Biochemist: What surface of the target does the binder cover?

Structural biologist: A mostly helical face of a PTS EIIA type-2 domain-containing protein from Alphaproteobacteria, where hydrophobic side chains lie among arginines, beside a loop. The structures and every effect on binding described here come from computation, not experiment.

Biochemist: Here is the target: MNINDMLSDDAFLVNFKGTSKKQVLEELSKLAESKIGINSRSLLENLTKREKLGSTAVGNGIAIPHANVTNIDKPYVFVSTLVNGLDFNSSDDIPVDIIFLLIAPDNKGSEHLQALALISRLLRNKELTTKLRGCKSKESALAVISQSIREEAA

And the starting binder: DVRYFKWVIEDGGKRREFDFEAVPLGDDDDDDDEYFYQIRAEVSDEYLDQVVDYLSKILEKNKAKDLNATLFDDDDDFRIIAEFKSPLEFDFFQ

What does L48I+E60I do to the binder?

Structural biologist: Leu48 and Glu60 sit in its first helix. Leu48 rests against the target's Ala117 and Arg121, while Glu60 hydrogen-bonds to the target's Ser110. Predicted affinity is far lower. No reliable binding arrangement emerges, so neither change can be singled out.

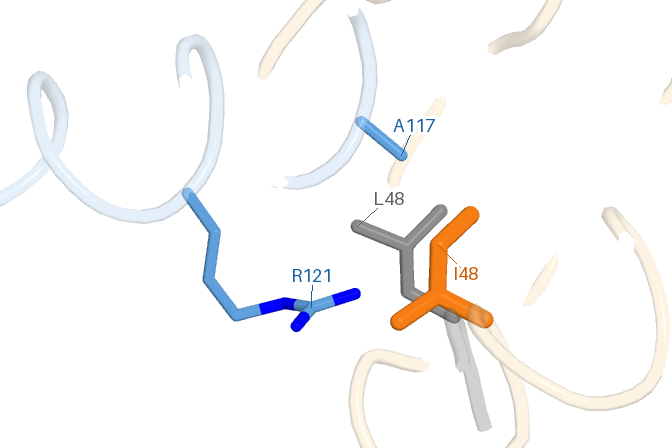
L48I beside target Ala117 and Arg121, with the old side chain gray, the new one orange and target residues blue. These views use one predicted model apiece and draw its polar contacts as dashes; a bond that most other predictions lack is treated as absent in the text.

Biochemist: What about D73L?

Structural biologist: Asp73, in the binder's fourth strand, forms a salt bridge with target Arg124. The modelled interface improves, making this the best design so far. Leucine contacts the target's Val58 and Ser120 and pairs its backbone with Val58. This partly hydrophobic spot probably suits it better than a charge.

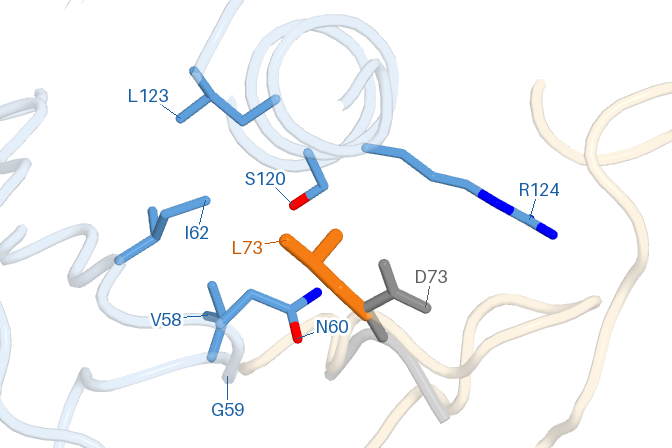
D73L with target Val58, Ser120 and Arg124.

Biochemist: And L73F, at the same position?

Structural biologist: Leu73 has those Val58 and Ser120 contacts. Predicted affinity is about the same, so leucine stays. The ring reaches further across the target, including Ile62 and Leu123, but the extra contact brings no evident benefit.

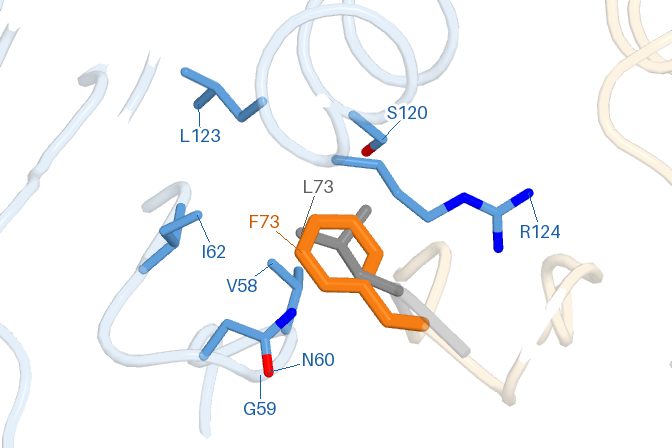
L73F with target Val58, Ile62 and Leu123.

Biochemist: How does L71I fare?

Structural biologist: Leu71, on the same strand, lies against target Ala117 and Ser120. The change is expected to help and is carried forward. Isoleucine keeps both contacts and adds target Leu116 and a backbone hydrogen bond to Ser120. Its branching near the backbone may also suit a strand.

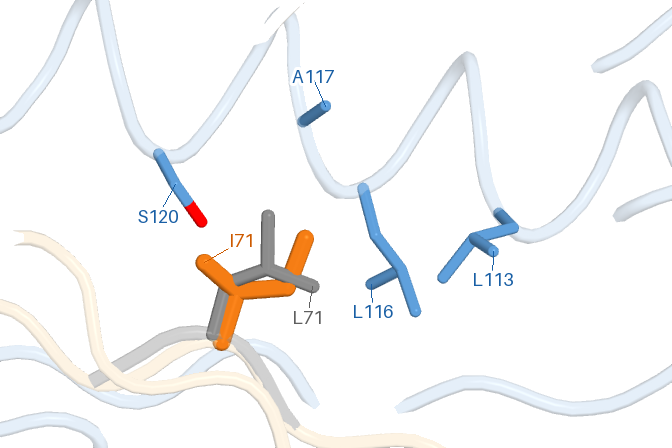
L71I with target Leu116, Ala117 and Ser120.

Biochemist: What happens with F78H?

Structural biologist: Phe78, in the binder's fifth strand, covers target Ser120, Arg121 and Arg124. The modelled interface deteriorates sharply. Histidine hydrogen-bonds to Arg124 but loses the other two. A larger, nonpolar ring probably fits better against the arginines' hydrocarbon stems.

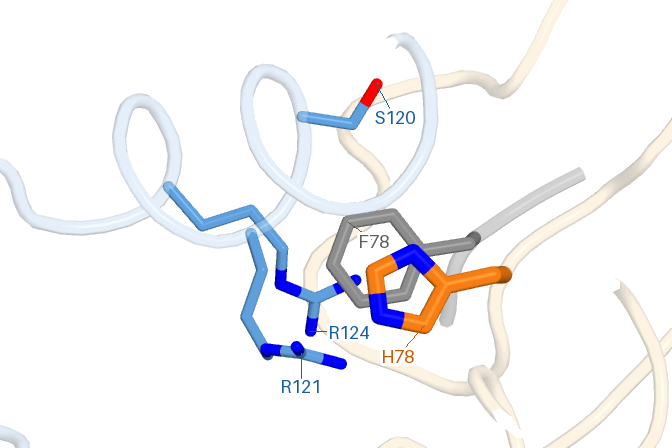
F78H with target Ser120, Arg121 and Arg124.

Biochemist: And D45E+L55V+N68W?

Structural biologist: In the binder's helix, Asp45 forms a salt bridge with target Arg124 and Leu55 grazes Leu113; on the fourth strand, Asn68 hydrogen-bonds to target Arg50. Predicted affinity hardly moves, and none is kept. Valine contacts Leu113, tryptophan lies on target Arg50 and Leu53, and glutamate meets Arg121 but nears the target's like-charged Glu152. Gains and losses may cancel.

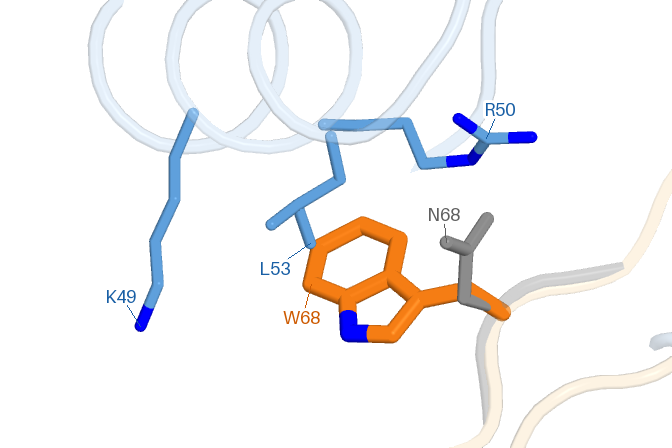
N68W with target Arg50 and Leu53.

Biochemist: What about D27R+E42R+S86T?

Structural biologist: Binder Asp27 is in a loop, Glu42 and Ser86 are in strands, and none touches the target steadily. The modelled interface improves, so this becomes the best design so far. The new residues make no steady contact either, leaving the gain unexplained.

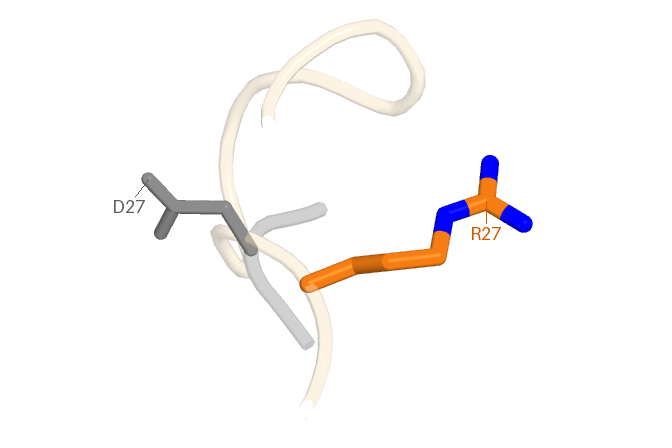
D27R, with no target residue close enough to draw.

Biochemist: What does D45E do alone?

Structural biologist: Here Asp45 only brushes target Arg121 and Arg124. Predicted affinity is essentially unchanged, and aspartate stays. Glutamate settles against Arg121 but again approaches Glu152, whose repulsion may offset that contact.

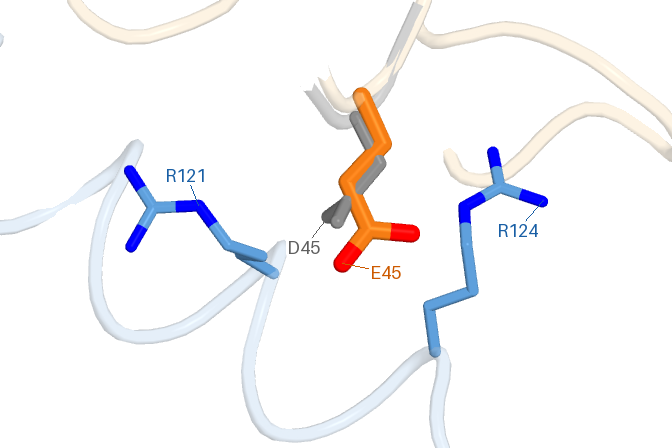
D45E with target Arg121 and Arg124.

Biochemist: How about D49Q+A69M?

Structural biologist: The binder's helical Asp49 forms a salt bridge with target Arg121, and Ala69, on the fourth strand, makes backbone hydrogen bonds to target Arg50 and His66. Predicted affinity is higher, and both changes are kept. Glutamine contacts the target's Ala117 and Leu118, with a backbone hydrogen bond to Gln114, while methionine reaches Leu113. Better hydrophobic coverage may outweigh the lost salt bridge, though the credit cannot be divided.

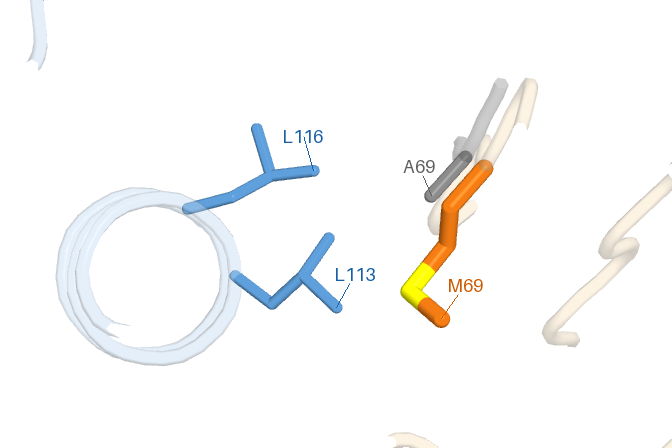
A69M with target Leu113 and Leu116.

Biochemist: And D75G?

Structural biologist: Asp75, in a binder loop, makes a backbone hydrogen bond to target Arg124. The change is expected to make little difference and is not adopted. Glycine scarcely reaches Arg124, but binder Asp45 gains a salt bridge with Arg121, perhaps compensating.

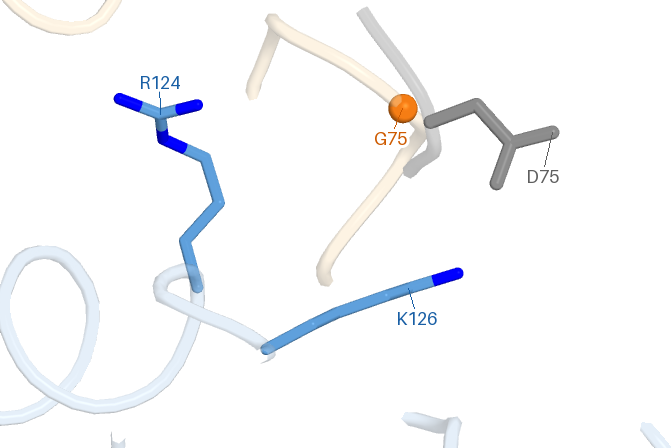
D75G with target Arg124 and Lys126.

Biochemist: What about N68G?

Structural biologist: Asn68 touches target Arg50 and Leu53, hydrogen-bonding to the latter's backbone. The modelled interface holds about level, so asparagine remains. Glycine gives up most of that contact, suggesting this side chain contributes little.

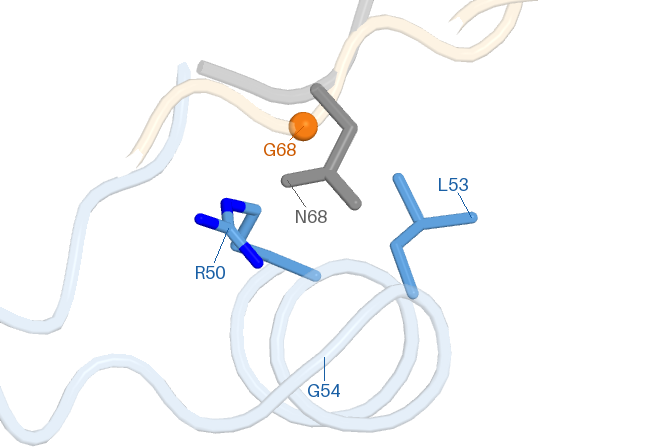
N68G with target Arg50 and Leu53.

Biochemist: How does D66E+T70V fare?

Structural biologist: The binder's loop residue Asp66 has no steady contact, while Thr70, on the fourth strand, hydrogen-bonds to target Arg50. This mutant is expected to hurt binding. Glutamate only skims the target near His112, and valine lacks a hydroxyl to bond with Arg50. That loss is a plausible cause, though it is not isolated.

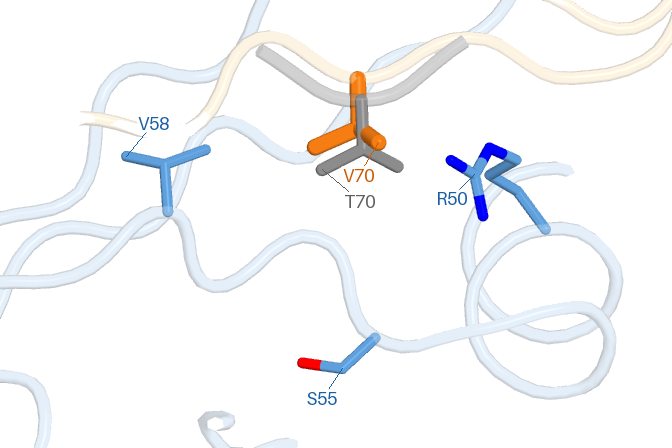
T70V with target Arg50, Ser55 and Val58.

Biochemist: And D45E+L48Q+Q49D?

Structural biologist: All three lie in the binder's helix. Asp45 bonds with target Arg121 and Arg124, Leu48 rests on Ala117 and Arg121, and Gln49 meets Gln114, Ala117 and Leu118. Predicted affinity is much lower. Glu45 barely reaches the arginines, while Gln48 and Asp49 make polar bonds to Arg121. Both leave Ala117, so lost hydrophobic contact may be responsible.

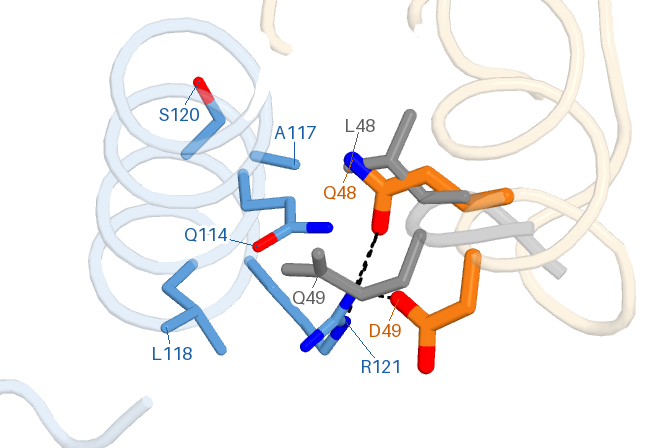
Q49D and L48Q with target Ala117, Leu118 and Arg121.

Biochemist: What about D45E+L48Q+F72Y?

Structural biologist: Asp45 and Leu48 start as before, and Phe72, on the binder's fourth strand, touches target Val58. The modelled interface deteriorates greatly. Glu45 keeps the Arg124 salt bridge and Tyr72 keeps Val58, but Gln48 loses Ala117, as does neighbouring Gln49. With D45E roughly neutral earlier, L48Q is the likeliest cause.

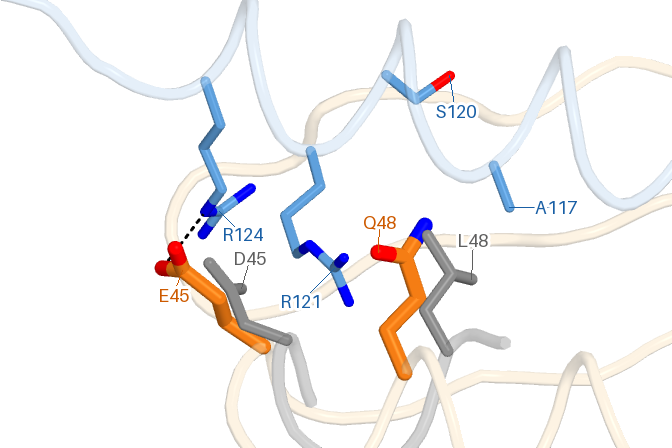
L48Q and D45E with target Ala117, Arg121 and Arg124.

Biochemist: What happens with M69K?

Structural biologist: Met69 lies against target Leu113, with a backbone hydrogen bond to Arg50. Predicted affinity is lower, so methionine stays. Lysine touches more of the target, adding His66, His112 and Leu116, but a charge among leucines is probably costly. Binder Leu48 and Gln49 also lose contacts.

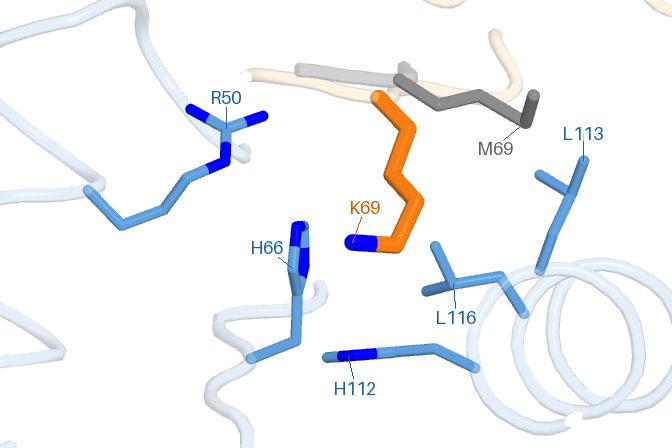
M69K with target His112, Leu113 and Leu116.

Biochemist: And L48Q+N68D?

Structural biologist: Leu48 sits on target Ala117 and Arg121, and Asn68 on Arg50 and Leu53. The pair is expected to hurt considerably. Gln48 trades its contacts for a hydrogen bond to Arg124, while Asp68 gains a salt bridge with Arg50 and a hydrogen bond to His66. Since position 68 tolerates glycine, suspicion falls mainly on L48Q.

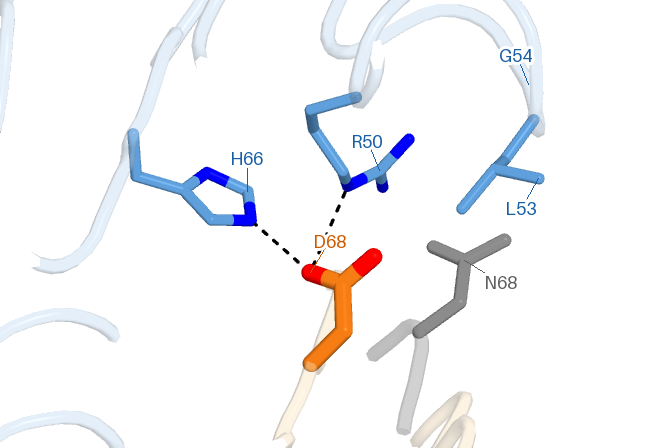
N68D with target Arg50, Leu53 and His66.

Biochemist: Which design is best overall?

Structural biologist: The one carrying D27R+E42R+D49Q+A69M+L71I+D73L+S86T. Its predicted affinity is far higher than the starting binder's, and its interface is modelled with confidence.

Its sequence: DVRYFKWVIEDGGKRREFDFEAVPLGRDDDDDDEYFYQIRARVSDEYLQQVVDYLSKILEKNKAKDLNMTIFLDDDDFRIIAEFKTPLEFDFFQ

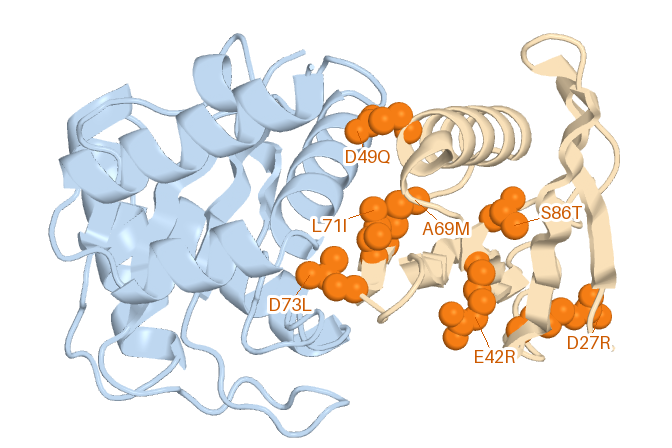
The final complex, with the target pale blue, the binder pale orange and side chains that differ from the start as orange spheres.

Biochemist: So what does this target want from a binder?

Structural biologist: The predictions favor hydrophobic coverage of its helix from Leu113 to Arg124, plus backbone pairing at Val58. On the binder, that means isoleucine at 71, leucine or phenylalanine at 73, and phenylalanine at 78. Methionine at 69 and glutamine at 49 are favored as a pair. Leu48 looks important, since every mutant replacing it fares far worse, although it is never changed alone. Thr70's hydroxyl may be worth keeping for target Arg50, while positions 45, 68 and 75 appear tolerant.

The predictions argue against aspartate at 73, lysine at 69, histidine at 78 and probably glutamine at 48. Despite the target's arginines, a salt bridge or hydrogen bond seems a poor exchange for well-placed hydrophobic contact.